Client: Which surface of the target does this nanobody cover?

Consultant: A patch of strands, loops and helix on an Asp23/Gls24 family envelope stress response protein from a Tissierellia bacterium. All structures and binding outcomes here are computer predictions, not measurements.

Client: These are my sequences, numbered sequentially rather than by an antibody scheme.

Target: MSIELNNKYGSIVISPEIIAEVAMKATTQCYGVIGLTAKPAKSFAGLLKPIKGVGVIDSPDGITLDLYVIIQYGVNMVAVAENIMDSVRFQIEHQLSLPVRDVNVHIEQVRVSQ

Starting nanobody: EVQLVESGGGLVQAGGSLRLSCAASGFLNEDSATTWYRQAPGKEREWVAAIWYNGLSRYADSVKGRFTISRDNSKNTVYLQMNSLKPEDTAVYYCNVRQRVGRHTAAEYWGQGTQVTVSS

In silico complex, binder last:
Amino acid sequence: MSIELNNKYGSIVISPEIIAEVAMKATTQCYGVIGLTAKPAKSFAGLLKPIKGVGVIDSPDGITLDLYVIIQYGVNMVAVAENIMDSVRFQIEHQLSLPVRDVNVHIEQVRVSQ
Amino acid sequence: EVQLVESGGGLVQAGGSLRLSCAASGFLNEDSATTWYRQAPGKEREWVAAIWYNGLSRYADSVKGRFTISRDNSKNTVYLQMNSLKPEDTAVYYCNVRQRVGRHTAAEYWGQGTQVTVSS
């Protein structure tokens, strides 16, 4: 299932796999993030399937991203989540020009190290 | 605070056209998105078309090719041009604006709606 954006020249079609990959890379590059879990997103009747811990939900005012993360033990988890939200939104908007409605971070596991 | 006023609804024969307007009073920033929704009696509200400040737009499959959304930033107004209207397009059409107003905060505004009736 693809996301279609239109401009005066025609349409831009972006696959949810690309969106999820950009979001995944931005997330894993944040300090304190060990990785993403493979749990599927379930929050809405979205048009898109989860990809390795990234749920992509299409909405008319932008996409919603659900990130299911594994955090390093001993970090400030809320601060890490906020940094993930900022980084993911920036990379999606900067690389894809795709409006982002919400970025939701679900802290699923805490690990000592990996 | 932003207030939205819809206009341009009315009664039209099938195959006809109408142009809806959504005029915003107040400040809309570069993170704003304007979405038209519609709701027929006994049905759930559904989105129809959306346009972002940067000019990118999206359409529901049911209206693609027939409806065109556009914006005029100088008048702070978004238009929905509805062509080839069908009886199933009969609904109250609502304008919605959502914009980011903080790091993780968005504000949302709704108009009161305008009736569109398409007769066969």

Which way does affinity move with S57T/R58I?

Consultant: Sharply downward, by prediction, with no reliable pose. Binder Arg58 in CDR2 forms a salt bridge with target Asp58 and hydrogen-bonds to the backbone of Glu4 and Ser59. Isoleucine can do neither, a likely cause, though Ser57 changes too.

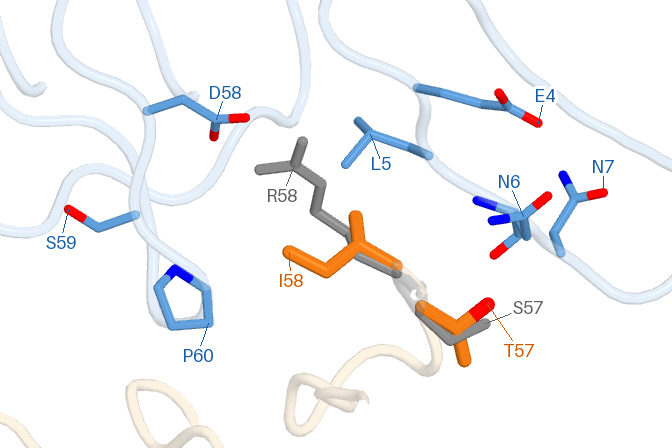
S57T/R58I laid onto the earlier pose near target Asn6 and Asp58, with old side chains gray, new ones orange and target residues blue. Dashes in these pictures mark polar contacts in a single prediction; the text counts only contacts that most of the models share.

Client: Is it correct that S57T/H104R outperforms the starting design?

Consultant: No, predicted binding is on par, so neither is kept. Binder Thr57 retains serine's bonds to target Asn6 and adds one to its backbone, while Arg104 in CDR3 rests on target Met85 as histidine does. Threonine's apparent tolerance points to R58I in the previous candidate.

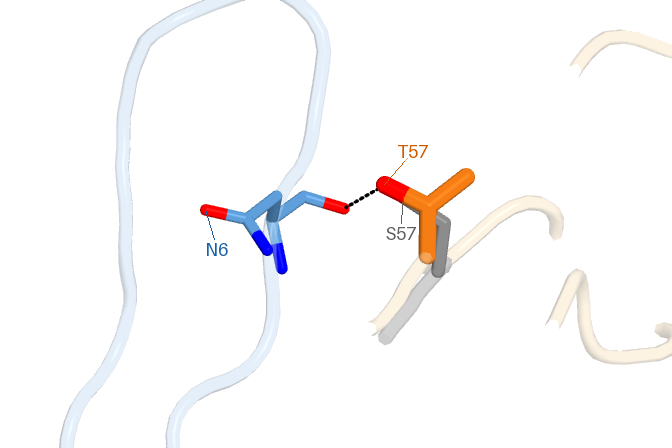
S57T beside target Asn6.

Client: Does T35L/S57D compromise recognition of the target?

Consultant: No, predicted recognition improves, making this the best design so far. In CDR1, binder Leu35 touches target Asp61 as well as Pro60, which threonine already reaches. Binder Asp57 keeps its backbone bonds to target Asn6 and adds a side-chain hydrogen bond, although Tyr59 loses contact there. Either mutation could be responsible.

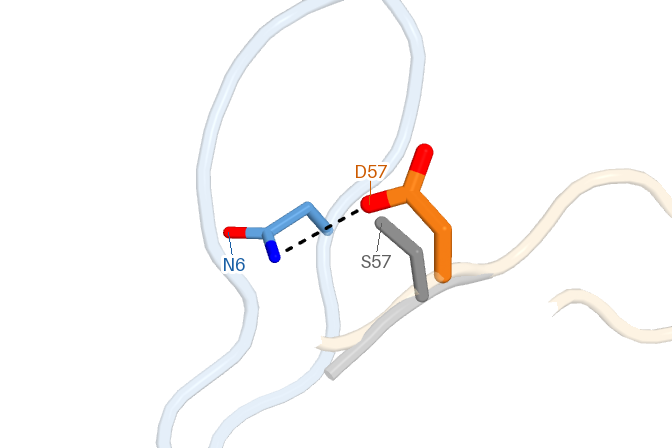
S57D beside target Asn6.

Client: Does binding get worse or better with L56T/R98K?

Consultant: Much worse, most likely; the model finds no convincing pose. Binder Leu56 lies against target Leu5, and Arg98 in CDR3 bridges to target Asp61 and Asp102. Threonine offers less hydrophobic surface, and lysine keeps the charge but lacks arginine's broad hydrogen-bonding head. Both may matter.

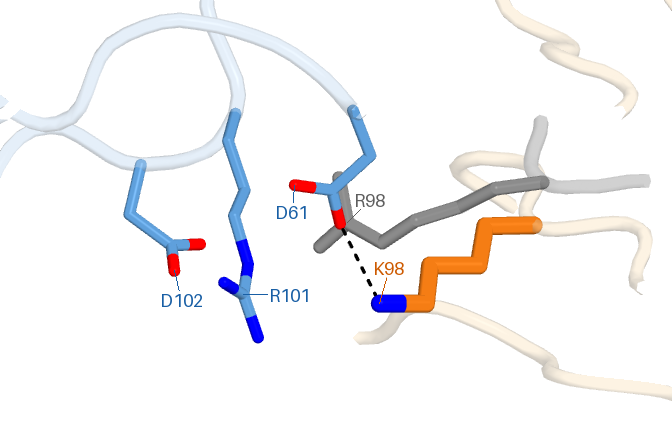
R98K near target Asp61, Arg101 and Asp102.

Client: Before I order L35A/R103Y, does it hurt binding?

Consultant: Yes, predicted binding suffers badly, and the pose becomes uncertain. Alanine shortens the binder side chain covering target Pro60 and Asp61, while tyrosine removes the charge that pairs binder Arg103 with Glu82 and Asp86 on the target helix.

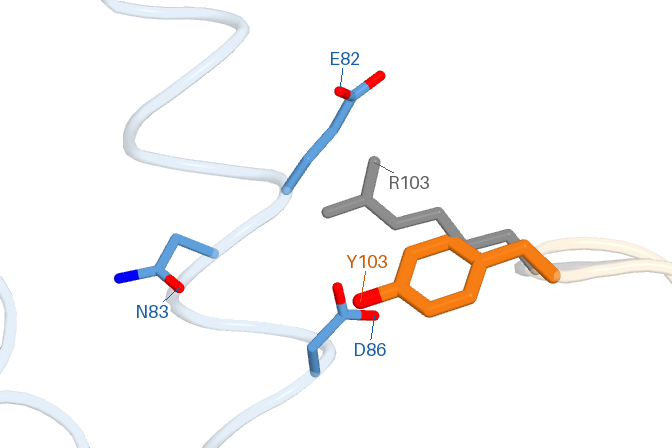
R103Y laid onto the earlier pose near target Glu82 and Asp86.

Client: If W52F/R98Y were built, would it beat the best design so far?

Consultant: Probably not; it is predicted to fall far short. Binder Phe52 keeps tryptophan's contacts with target Leu5 and Pro99, but the smaller ring misses Pro60 and Asp61. Binder Tyr98 only grazes the target and forms no salt bridges. Arg103 also loses its pairing with target Glu82.

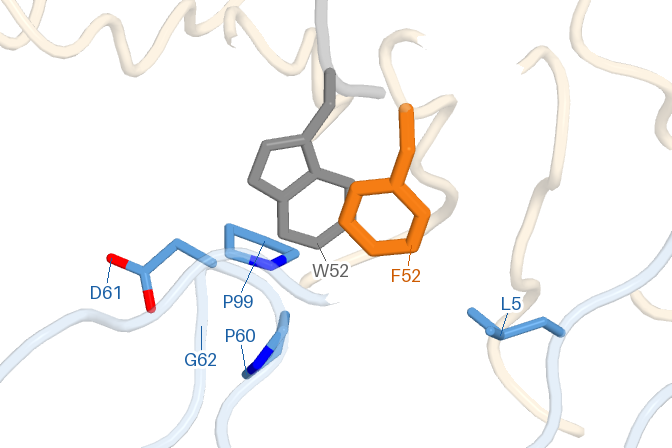
W52F near target Leu5, Pro60, Asp61 and Pro99.

Client: Which way does affinity move with D57Q/R103Y?

Consultant: Downward, in the model. Binder Gln57 keeps the backbone bonds to target Asn6 but loses the side-chain one. Tyr103 leans on target Asp86 without either of arginine's salt bridges. A pose survives here, hinting that L35A contributes to the earlier, larger drop.

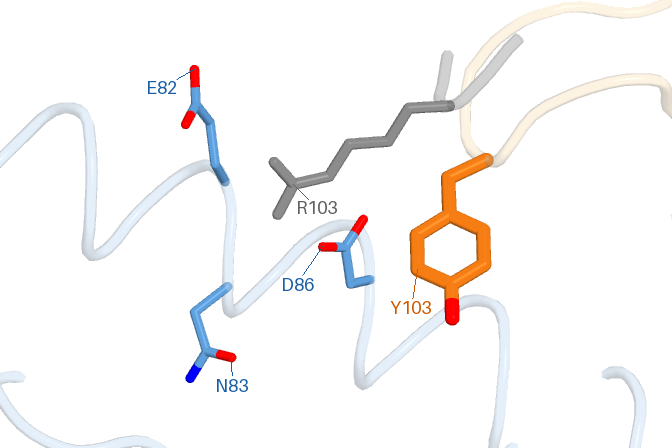
R103Y beside target Glu82, Asn83 and Asp86.

Client: Is it correct that L35K/H104Y outperforms the best design so far?

Consultant: No, it is predicted to underperform by a wide margin. Binder Lys35 gains a salt bridge with target Asp61, and Tyr104 reaches Glu82 as well as Met85. But binder Arg98 loses its bridge to Asp61, and Asp57 a hydrogen bond to target Asn6. Lysine may be costly to bury here, so a new salt bridge need not be a net gain.

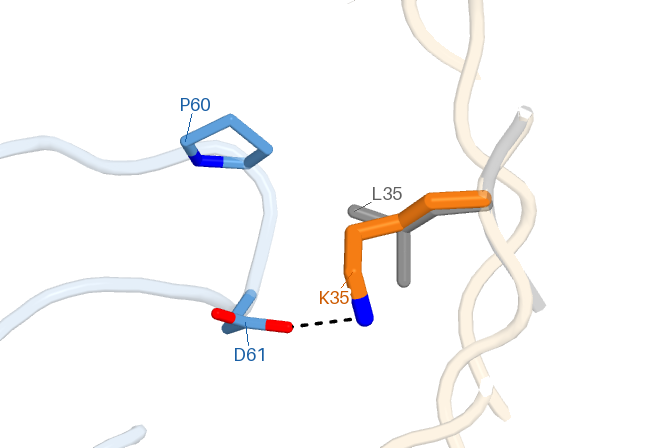
L35K beside target Pro60 and Asp61.

Client: Does L35V/R98W compromise recognition?

Consultant: Yes, predicted recognition is weaker. Binder Val35 preserves leucine's contacts with target Pro60 and Asp61. Trp98 still lies against target Arg101 but cannot pair with Asp61 or Asp102, making it the likelier cause. Binder Arg58 also loses its hydrogen bond to target Glu4.

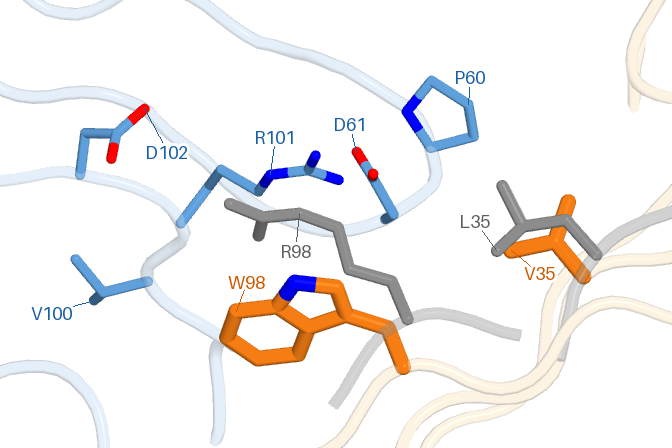
L35V/R98W near target Pro60, Asp61, Arg101 and Asp102.

Client: Is binding worse or better with L56F/R103M?

Consultant: Far worse, most likely, with no dependable pose. Phenylalanine may be too bulky where binder Leu56 meets target Leu5. Methionine is long like binder Arg103 but brings no charge to target Glu82 and Asp86.

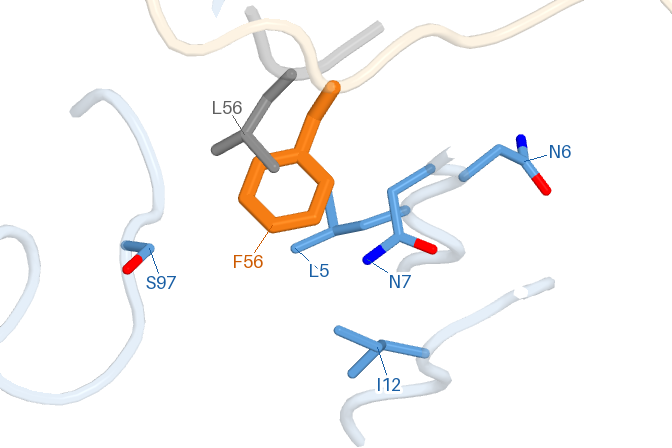
L56F near target Leu5, Asn7 and Ile12.

Client: Before R98P/R100L goes on the order sheet, does it hurt binding?

Consultant: Yes, severely by prediction, and no pose is trustworthy. Binder Arg100 sits against the like-charged target Arg89, so leucine might relieve repulsion. But proline removes binder Arg98's salt bridges and may distort CDR3, which could outweigh any relief.

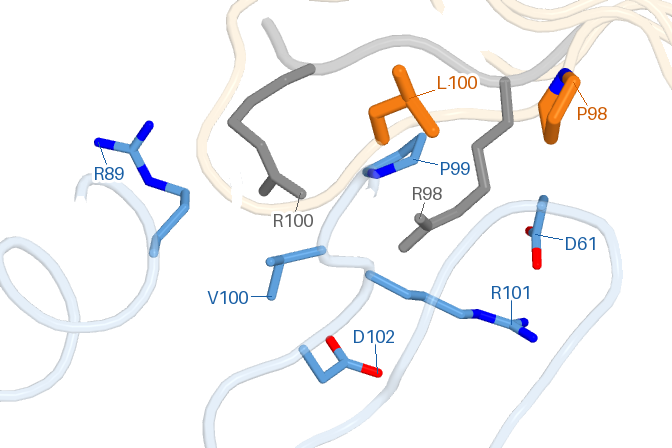
R98P/R100L near target Asp61, Arg89, Arg101 and Asp102.

Client: Would G55D/D57E beat the best design so far?

Consultant: Probably not; its predicted binding is weaker. Binder Gly55 brushes target Asn6, whereas Asp55 makes no lasting contact. Glu57 keeps the charge and backbone bonds but loses the side-chain hydrogen bond to Asn6. As with glutamine, the extra length may misplace the polar tip.

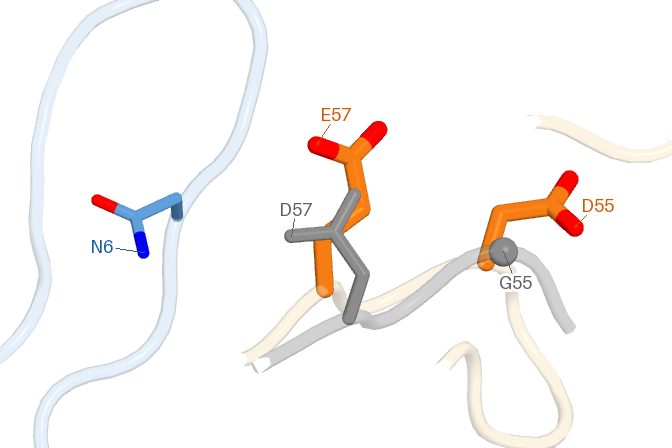
G55D/D57E near target Asn6.

Client: Which way does affinity move with A33V/Y53R?

Consultant: Upward, by prediction, and this becomes the best design so far. Binder Val33 lightly touches target Asp61, where alanine has no steady contact in the preceding design. Neither tyrosine nor arginine at binder position 53 engages the target consistently, so the contacts explain little.

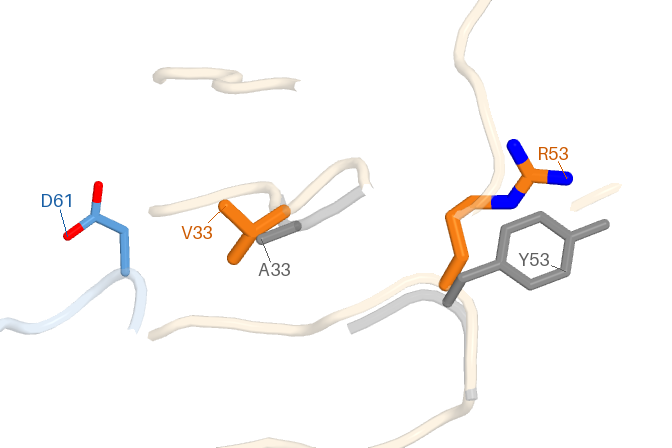
A33V/Y53R with target Asp61.

Client: Is it correct that N29T/L35V outperforms that design?

Consultant: Correct, it is predicted to bind better, and both mutations carry forward. Binder position 29 has no steady contact before or after, and Val35 keeps target Asp61 but lets go of Pro60. Binder Leu56, Arg58 and His104 gain contact with target Leu5, Pro60 and Glu82 respectively, while Arg98 loses its Asp61 bridge and Arg103 some packing. The gain may come from resettling, and it strengthens the suspicion against R98W.

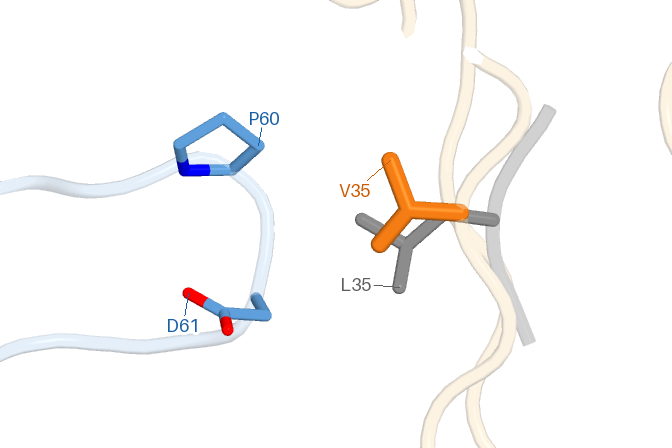
L35V beside target Pro60 and Asp61.

Client: Does G55N/L56Y compromise recognition?

Consultant: Yes, heavily, in the prediction. Binder Asn55 loses glycine's light touch on target Asn6 and Asn7. Tyr56 keeps leucine's contacts with target Leu5 and Asn7 but not Pro99. Neighboring Asp57 and Arg58 lose hydrogen bonds, suggesting that the added bulk shifts CDR2.

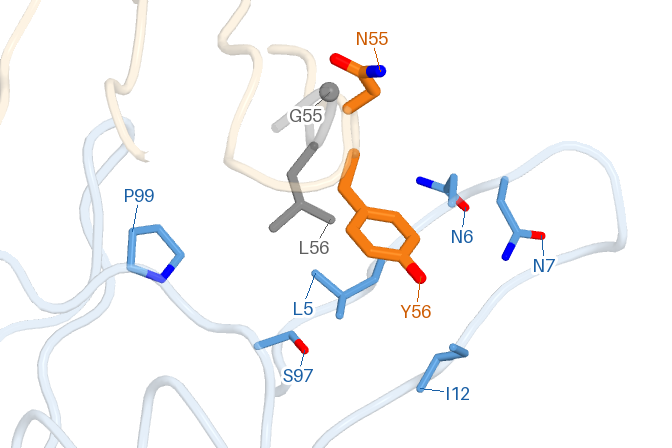
G55N/L56Y near target Leu5, Asn6, Asn7 and Pro99.

Client: Does binding get worse or better with R98D/R100G?

Consultant: Much worse, most likely, and the model settles on no pose. Aspartate at binder position 98 could suit target Arg101, but it would repel Asp102, arginine's partner. Gly100 gives up the packing against target Arg89 and may loosen CDR3.

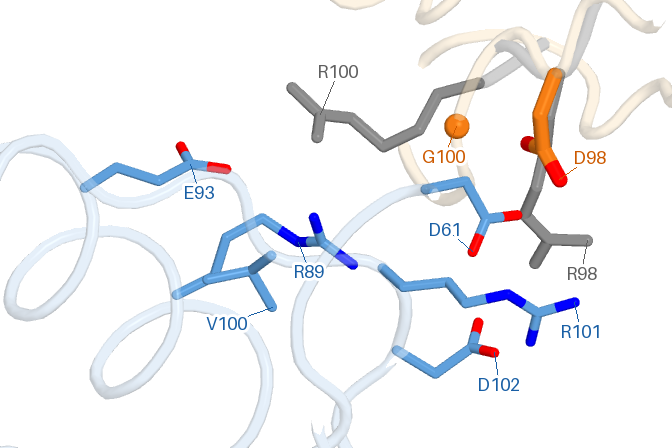
R98D/R100G laid onto the earlier pose near target Arg89, Arg101 and Asp102.

Client: Which design is best overall?

Consultant: The one carrying N29T/A33V/T35V/Y53R/S57D. It is predicted to bind far better than the start, with a confidently modelled interface.

Final nanobody: EVQLVESGGGLVQAGGSLRLSCAASGFLTEDSVTVWYRQAPGKEREWVAAIWRNGLDRYADSVKGRFTISRDNSKNTVYLQMNSLKPEDTAVYYCNVRQRVGRHTAAEYWGQGTQVTVSS

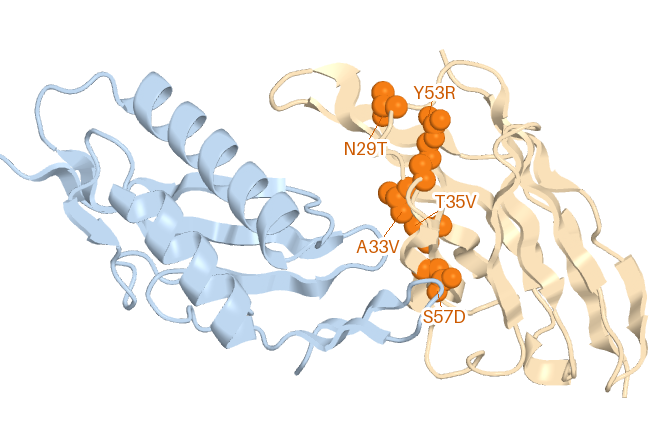
The final complex, with the target pale blue, the binder pale orange and side chains that differ from the start as orange spheres.

Client: So what does this target want from a binder?

Consultant: The predictions favor hydrophobic cover over target Leu5, Pro60 and Pro99, from binder Trp47, Trp52 and Leu56, with modest aliphatic side chains at binder positions 33 and 35 beside target Asp61. They favor a short polar residue, apparently aspartate, at binder position 57 for target Asn6. Target acids call for positive partners: binder Arg58 for Asp58, Lys64 for Glu4, Arg98 for Asp102, and Arg103 for Glu82 and Asp86.

They disfavor replacing those arginines, even Arg98 with lysine. Also avoid alanine or lysine at binder position 35, a smaller ring at 52, larger residues at 55, threonine or aromatics at 56, and longer side chains at 57. Every candidate pairs its mutations, so each preference remains an inference.